# A nanobody against a mycobacterial amidase, side chain by side chain

The target was an amidase from Mycobacterium sp. 852002-40037_SCH5390672.

Target sequence: MLRKQPAAVLAVSVLLLAACSQSRPVATTAAPTTAMSTAPAAPVHGNQVAIDGFAFEPASVTVAAGTTVTWTNRDEEPHTVAASDGSFHSPGMGTGATFAHTFSTAGTFDYVCSIHPMMRGTVVVTG

Starting nanobody, numbered sequentially along the chain: QVQLVESGGGSVQAGGSLRLSCAASGSTSSINVYGWFRQAPGKEREGVAALYPYYDFTYYADSVKGRFTVSLDNAKNTVYLQMNSLKPEDTALYYCAAVDSSARRVNSVSSYDYWGQGTQVTVSA

The two are predicted to dock like this:
Amino acid sequence: MLRKQPAAVLAVSVLLLAACSQSRPVATTAAPTTAMSTAPAAPVHGNQVAIDGFAFEPASVTVAAGTTVTWTNRDEEPHTVAASDGSFHSPGMGTGATFAHTFSTAGTFDYVCSIHPMMRGTVVVTG
Amino acid sequence: QVQLVESGGGSVQAGGSLRLSCAASGSTSSINVYGWFRQAPGKEREGVAALYPYYDFTYYADSVKGRFTVSLDNAKNTVYLQMNSLKPEDTALYYCAAVDSSARRVNSVSSYDYWGQGTQVTVSA
Repeated sequence: MLRKQPAAVLAVSVLLLAACSQSRPVATTAAPTTAMSTAPAAPVHGNQVAIDGFAFEPASVTVAAGTTVTWTNRDEEPHTVAASDGSFHSPGMGTGATFAHTFSTAGTFDYVCSIHPMMRGTVVVTG
Repeated sequence: QVQLVESGGGSVQAGGSLRLSCAASGSTSSINVYGWFRQAPGKEREGVAALYPYYDFTYYADSVKGRFTVSLDNAKNTVYLQMNSLKPEDTALYYCAAVDSSARRVNSVSSYDYWGQGTQVTVSA
């Protein structure tokens, strides 16, 4: 015979506030930093950027001069990779499209999606 | 301001074709995305196709891929939806939509600011 619990059990509402949104480590550590790599024989992360959820992932990548960085669009919407200094600009990239650029000179290269300018990224190139 | 007027709706048997037109007027050079939406009786309005004029890029819902084609005639400021191999489930009121800012979700009604009044498409079995 199932009994209804008395009102004294309603202290659970306080526990829901404490446990609910602030204690979920997935929200703070949910950066899928490893999701960009395929099952590699050697790590290939650090020079690959996913475009996913209207964001560049990672938003900042650091590479040595001479490195080719590759962007892949995982969104249904088209995106671009457009350097703020004009040094590179992808075509419109549909779902699954890739764009690659080789960074020969040390520096910091900010870029945006020219279709969605709130989407920002940075490539830091070390000498 | 942008005004959109749809035409070309009508009745057709399954397997047939129709071409919808959306004549745009006003500040049309500022339009970043054109969208086609449809609303069947008792259903929510859904995205069907979209076109990004400045990037020559198109989007299609899975239910219409390979059957529908969106295109733009810049000289006439007219967006077309060519609908081939029509099915009874394509019966709906079809809307043209546009936005002059960055659309975030291409298939979301809330991404679009300008709307036509709609044109009816009826496909009989």

All structures, and every verdict on whether binding rose, fell or held, were computed rather than measured.

## CDR3 and the target's Phe54 and His116

Round 1 tried R104G, which made the nanobody a better predicted binder than the starting design. Arg104, in CDR3, had rested against the target's Phe54, whereas glycine only grazed Phe54 and Glu77, and the binder shifted position. No new contact explained the gain, though shedding a long side chain may have let the loop settle more comfortably. This design became the parent, the running best on which the next round was built.

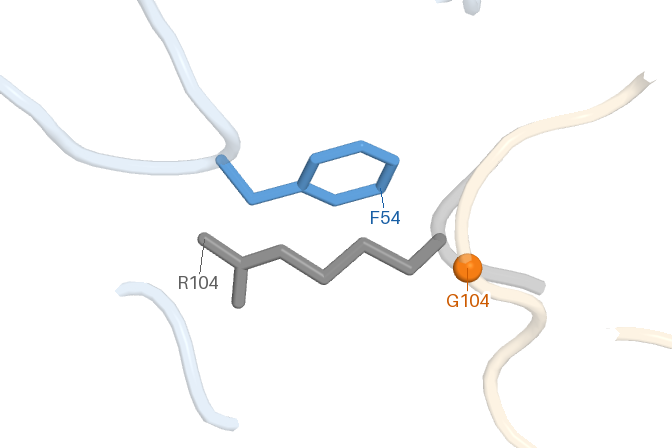
R104G beside the target's Phe54, with the old binder laid onto the new pose, the old side chain in gray, the new in orange and target residues in blue. The close-ups each come from a single predicted structure, whose polar contacts are dashed; a bond that most other predictions lack is treated as absent in the text.

In round 2, with S102P+A103P present, the modelled hold on the target tightened. The binder's Ser102 had only skimmed the target loop from Ile115 to Met118, but Pro102 lay against Pro117 and Met118. Pro103 kept alanine's backbone hydrogen bond to the target's His116 and added packing on Ile115 and His116. The pose moved, and framework Asn74 found a hydrogen bond to the backbone of the target's Met1. Prolines stiffen a loop and offer nonpolar surface, which plausibly suited this patch. Both were carried forward.

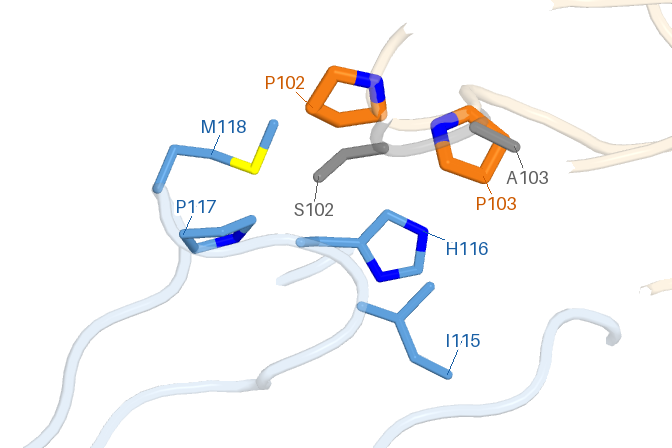
S102P+A103P against the target's Ile115, His116, Pro117 and Met118.

## CDR2 and the surface around the target's Pro78

Round 3 brought F57N, and in a word the prediction was better. Phe57, in CDR2, had leaned on the target's Pro78 and Gly94. Asparagine kept Pro78, reached Gly92 and hydrogen-bonded to its backbone. As the pose adjusted, the binder's Tyr55 also met Gly92, while the Asn74 bond disappeared. Glycine leaves its backbone accessible, so a small amide may have fitted here better than a ring. Asn57 joined the parent.

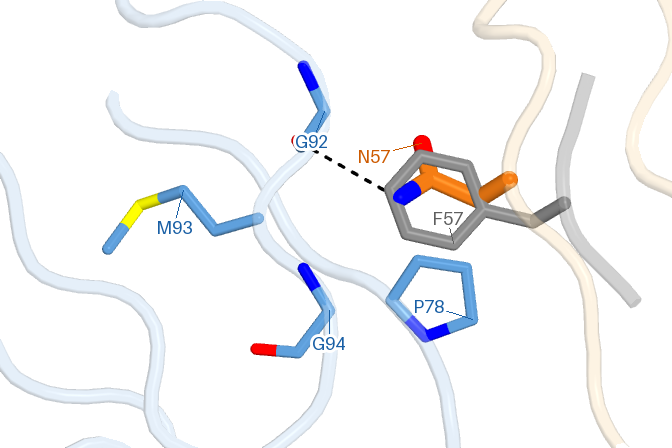
F57N near the target's Pro78, Gly92, Met93 and Gly94.

When the binder carried N57H in round 4, its predicted affinity fell sharply. Histidine still touched the target's Pro78 but lost both the packing and the hydrogen bond at Gly92, and in the altered pose the binder's Tyr55 left Gly92 too. Histidine can donate hydrogen bonds, but its ring apparently could not place one where the amide had. Asn57 stayed.

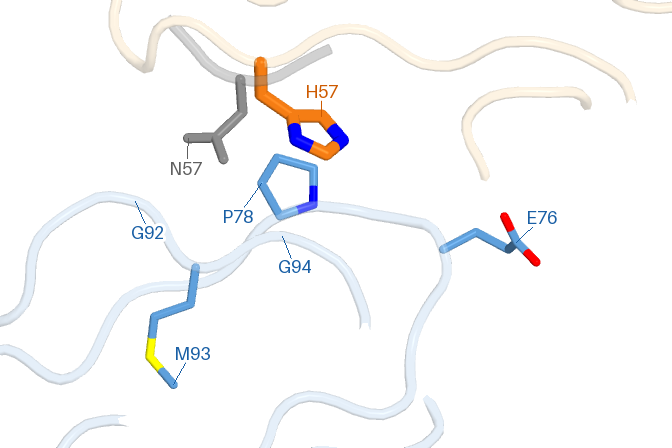
N57H with the target's Glu76, Pro78 and Gly92 to Gly94.

The change in round 5 was Y59H, and the computed hold was neither clearly tighter nor looser. Both rings lay against the target's Glu76, suggesting that this CDR2 contact did not depend on tyrosine in particular. The parent kept Tyr59.

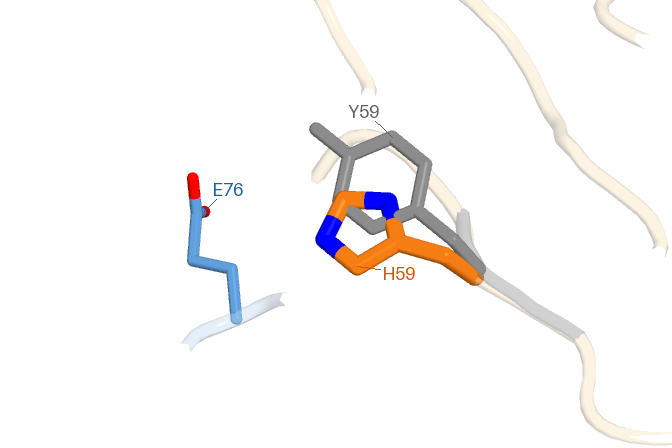
Y59H beside the target's Glu76, with the old binder laid onto the new pose.

Once the binder took on Y55W in round 6, its predicted engagement was enhanced. Tyr55 had touched the target's Thr80, His89, Gly92 and Ile115 and hydrogen-bonded to Ser114. Tryptophan kept that bond and concentrated its packing on Ser114 and Ile115. Its broad ring, which carries a hydrogen-bond donor, perhaps gave a closer fit that outweighed the wider reach of tyrosine. Trp55 was adopted.

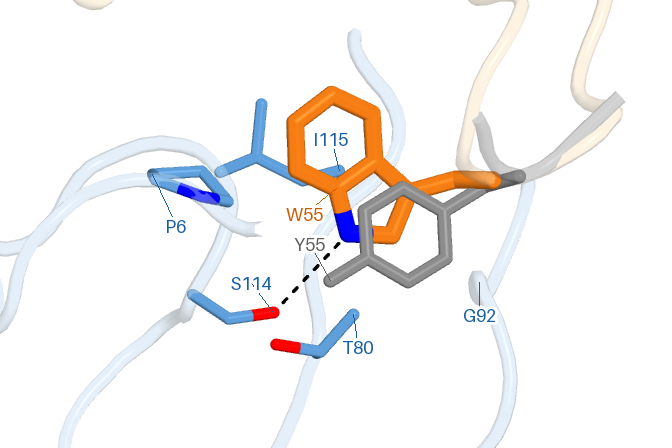
Y55W with the target's Thr80, Gly92, Ser114 and Ile115, the old binder laid onto the new pose.

Round 7 combined T28V+W55Y+N57F+P102A, giving a much poorer predicted binder than the parent. Position 28, in CDR1, made no steady contact either way. Tyr55 kept the bond to the target's Ser114 but traded packing there for Thr80, and Phe57 swapped Gly92 for Gly94. Ala102 lost proline's contact with Pro117 and merely brushed Ile115 and Met118, while the binder's Tyr52 came off Ile115. Undoing two earlier gains probably contributed, but the blame could not be divided. None was kept.

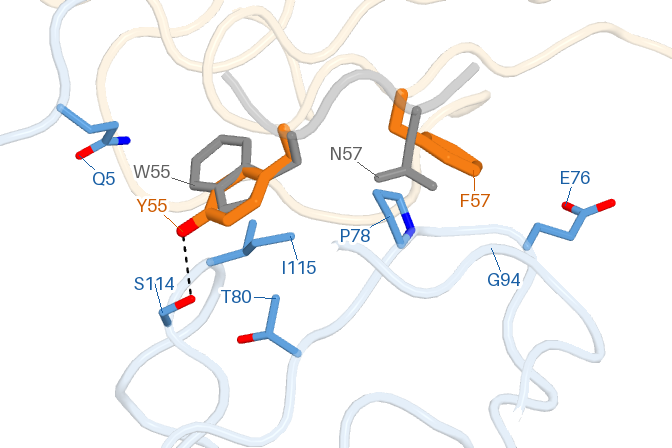
W55Y+N57F among the target's Pro78, Thr80, Gly94, Ser114 and Ile115.

## CDR2 and CDR3 around the target's Glu76 and Glu77

With D56S+Y59N+P102T+N107Y in place in round 8, the modelled grip tightened. Position 56 had no lasting contact before or after. Asn59 exchanged tyrosine's packing on the target's Glu76 for a hydrogen bond to its backbone, and Tyr107 in CDR3 settled against that same glutamate, which Asn107 had hardly reached. Thr102 sat on the target's His116 and Met118 instead of Pro117. Engaging Glu76 from two loops may have helped, although no single replacement could claim the credit. All four entered the parent.

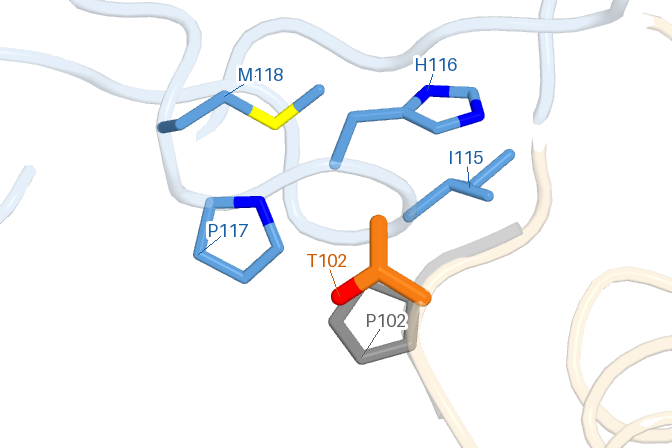
P102T against the target's Ile115, His116, Pro117 and Met118.

For Y52M in round 9, the short version of the prediction was far worse. The binder's Tyr52, in CDR2, had spanned the target's Pro78 and Ile115, and with methionine no reliable binding arrangement emerged. A flexible chain presumably could not substitute for tyrosine's flat ring across these two nonpolar residues. Tyr52 was retained.

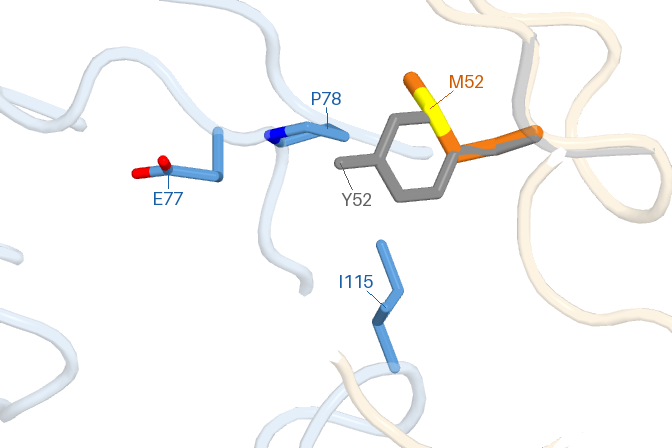
Y52M laid onto the parent's pose, near the target's Glu77, Pro78 and Ile115.

Given N57D in round 10, the binder's expected affinity dropped steeply. Asn57 had packed on the target's Pro78 and Gly92 and bonded to the Gly92 backbone, but the aspartate variant could not be placed with confidence. Aspartate has nearly the same shape, yet it lacks the amide's donor and brings a negative charge to a site already holding acidic residues. Either difference could have mattered, and the parent stood.

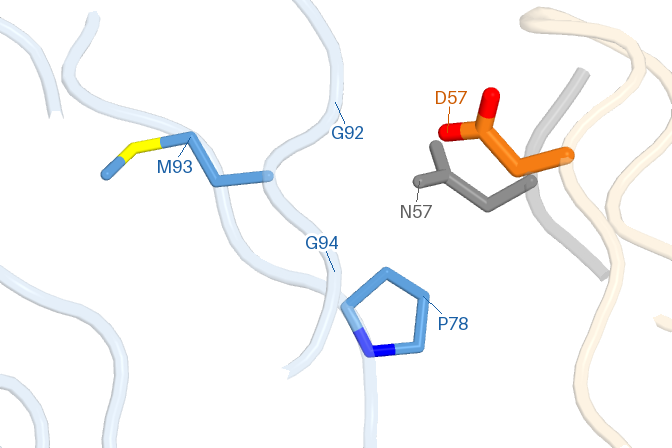
N57D laid onto the parent's pose, near the target's Pro78 and Gly92 to Gly94.

Round 11 made the change Y52F+N57Y+G104D+V106A, and the predicted hold was far looser, with no trustworthy pose to inspect. The set removed the binder's Tyr52 hydroxyl and Asn57 amide, put an acid near the target's Glu77, and trimmed Val106, which had packed on that glutamate. Any of these could have hurt, so the round did not show whether phenylalanine alone would serve at position 52. The set was dropped.

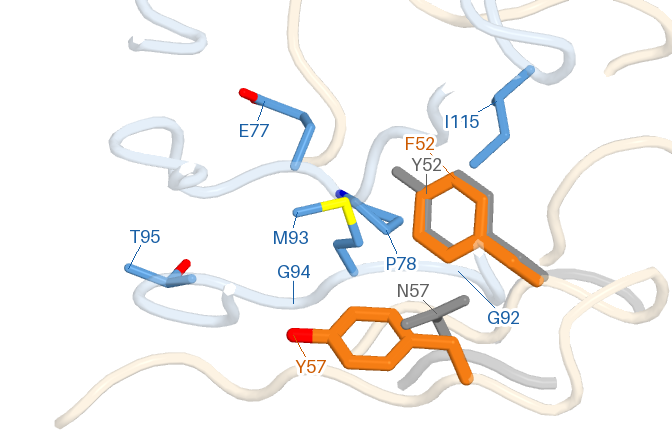
N57Y+Y52F laid onto the parent's pose, with the target's Pro78, Gly92, Gly94 and Ile115.

With V106F in round 12, the binder's computed engagement was impaired. Like valine, phenylalanine packed on the target's Glu77 and bonded to it through the binder's backbone. It also spread onto Glu76, but the pose shifted and the binder's Tyr107 lost its place there. The larger ring seemed to compete with its own neighbour, so the new contact came at a price. Val106 remained.

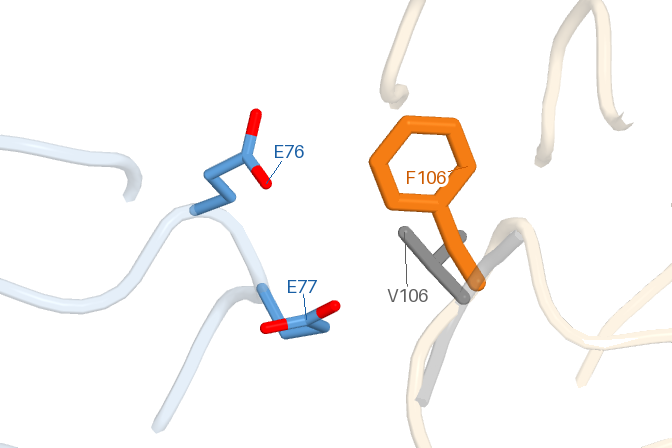
V106F beside the target's Glu76 and Glu77, with the old binder laid onto the new pose.

Compared with the parent, Y52W+N57R+V106L+Y107F in round 13 yielded a far weaker predicted binder, with no credible placement on the target. Three side chains grew where the parent had fitted against the target's Pro78, Ile115, Gly92 and Glu77, and the ring on Glu76 lost its hydroxyl. Crowding was a possible cause, as was losing the binder's Asn57, but neither could be singled out. Nothing was carried forward.

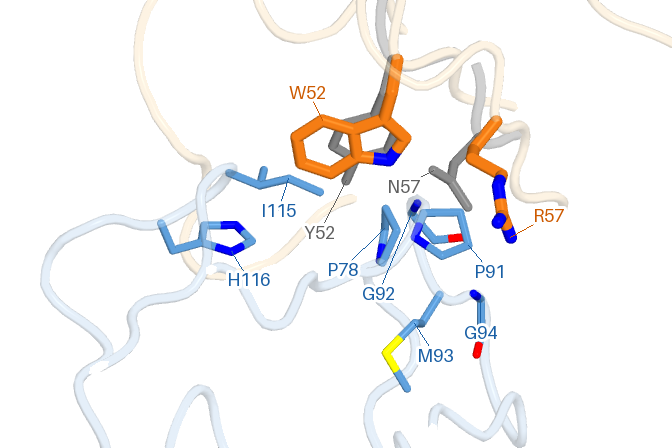
N57R+Y52W laid onto the parent's pose, with the target's Pro78, Gly92, Ile115 and His116.

## The loops meeting the target's Ile115 and Phe54

When P103L+Y107R was present in round 14, the modelled hold loosened greatly. Leu103 touched the target's Met118, giving up proline's packing on Ile115 and His116 and the backbone bond to His116. Arg107 turned packing on Glu76 into a salt bridge. In the shifted pose, the binder's Asn59 gained a hydrogen bond to Glu76, and Thr102 packed on Ile115 and bonded to its backbone. However, the binder's Tyr52 lost Ile115, and Trp55 lost both its bond and its packing at Ser114. The new polar contacts apparently could not repay those losses, and the pair was set aside.

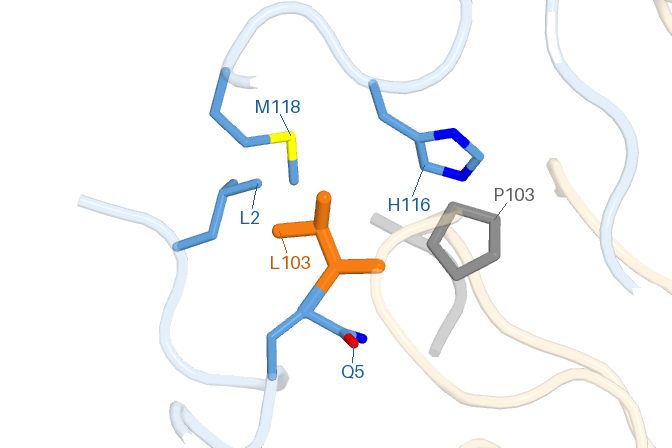
P103L near the target's His116 and Met118, with the old binder laid onto the new pose.

Round 15 tried P103M+Y107R, and the computed verdict, briefly put, was much worse. Met103 likewise left the target's Ile115 and His116 for Met118, Arg107 again paired with Glu76, and the same contacts came and went elsewhere. Longer side chains at position 103 may have unseated the loop, but both variants shared Arg107, so its part remained unresolved. The parent was unchanged.

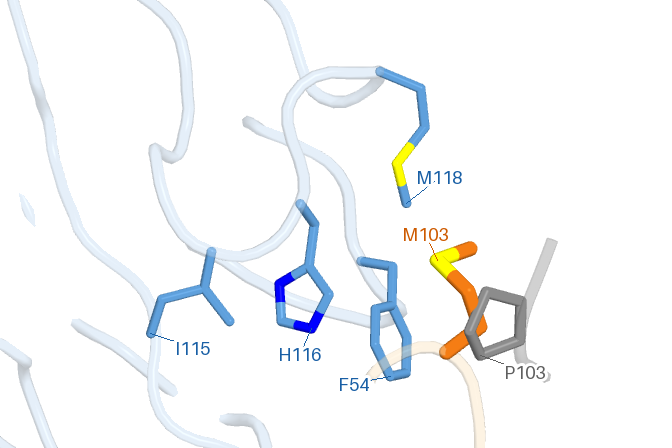
P103M among the target's Phe54, Ile115, His116 and Met118.

Carrying Y52S+R105I in round 16, the binder suffered a large fall in predicted affinity and had no dependable pose. Serine removed the ring spanning the target's Pro78 and Ile115. Isoleucine replaced an arginine that had lain on the target's Phe54 and formed a salt bridge with Glu77. Since position 52 had already proved sensitive, the cost of losing Arg105 could not be read separately. Neither replacement was kept.

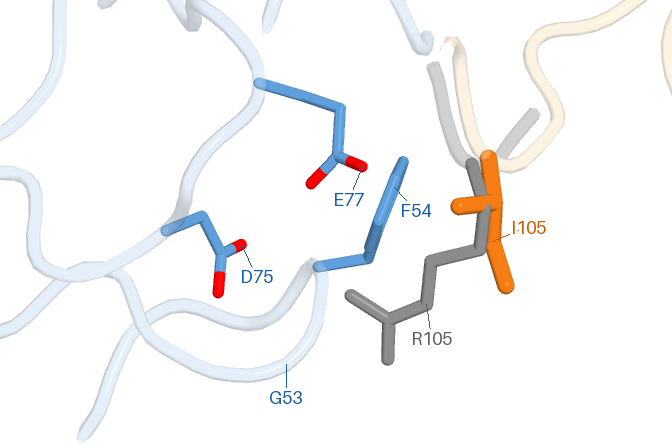
R105I laid onto the parent's pose, near the target's Gly53, Phe54, Asp75 and Glu77.

The replacement in round 17 was P103A, and its predicted effect was a looser hold. Alanine made only glancing contact with the target's Phe54 and His116, without proline's packing on Ile115 and His116 or the backbone bond. Alanine had made that bond in the starting design, so proline's value here probably lay in its ring, both as a packing surface and as a restraint on the loop. Pro103 stayed.

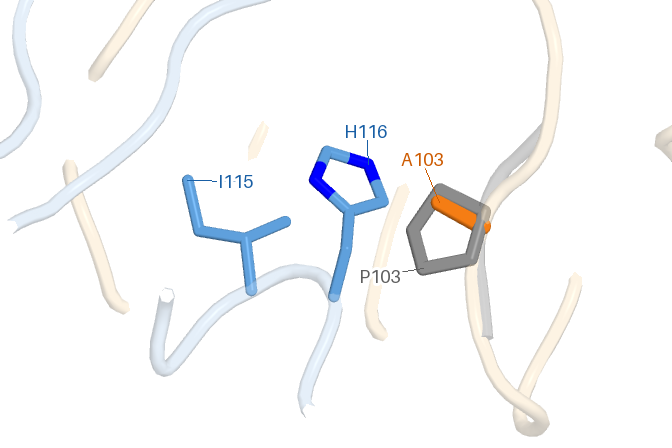
P103A beside the target's Ile115 and His116.

When the binder took on W55M in round 18, its modelled engagement was badly impaired. Methionine touched the target's Gly92 and Ile115 but lost Ser114, to which both tyrosine and tryptophan had hydrogen-bonded. The binder's Tyr52 also slipped off Ile115, and Asn57 lost its bond to Gly92. A ring with a donor at position 55 thus seemed to steady its CDR2 neighbours too. Trp55 was kept.

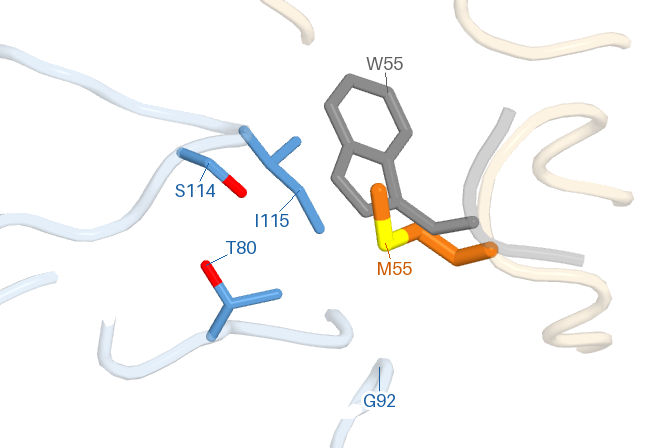
W55M with the target's Thr80, Gly92, Ser114 and Ile115.

## The whole interface

The best design was the one from round 8, carrying Y55W+D56S+F57N+Y59N+S102T+A103P+R104G+N107Y. It was predicted to bind far better than the starting nanobody, with a confidently modelled interface.

Final sequence: QVQLVESGGGSVQAGGSLRLSCAASGSTSSINVYGWFRQAPGKEREGVAALYPYWSNTNYADSVKGRFTVSLDNAKNTVYLQMNSLKPEDTALYYCAAVDSTPGRVYSVSSYDYWGQGTQVTVSA

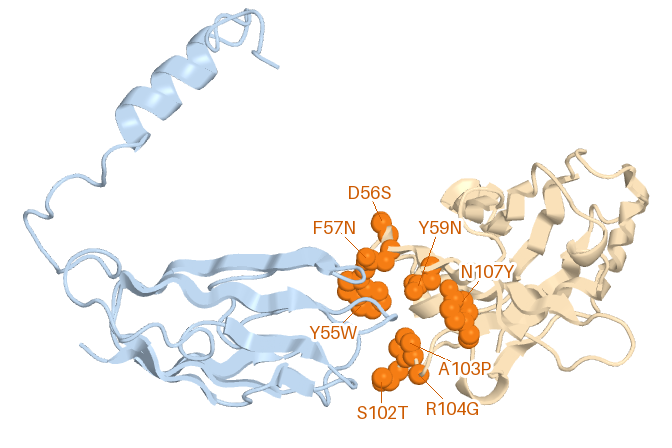
The final complex, with the target in pale blue, the binder in pale orange and side chains that differ from the start as orange spheres.

The predictions favored a binder that gripped this target's loops with both CDR2 and CDR3. In CDR2, they favored tyrosine at 52 across the target's Pro78 and Ile115, an aromatic hydrogen-bond donor at 55 for Ser114, with tryptophan ahead of tyrosine, and a small neutral amide at 57 for the Gly92 backbone. Position 59 looked more forgiving, with tyrosine, histidine and asparagine all reaching Glu76.

In CDR3, they favored proline at 103 against the target's Ile115 and His116, glycine over arginine at 104, and compact valine at 106 on Glu77. The best design also had Thr102 on His116 and Met118, Arg105 on Phe54 and Glu77, and Tyr107 on Glu76, although none of those three was tested alone.

They argued against methionine in place of the rings at 52 and 55, rings or an acid at 57, alanine at 103 and a bulky ring at 106. They also warned against prizing a new contact for its own sake, since even a salt bridge did not rescue designs that lost their predicted hold around the target's Ser114, Ile115 and His116.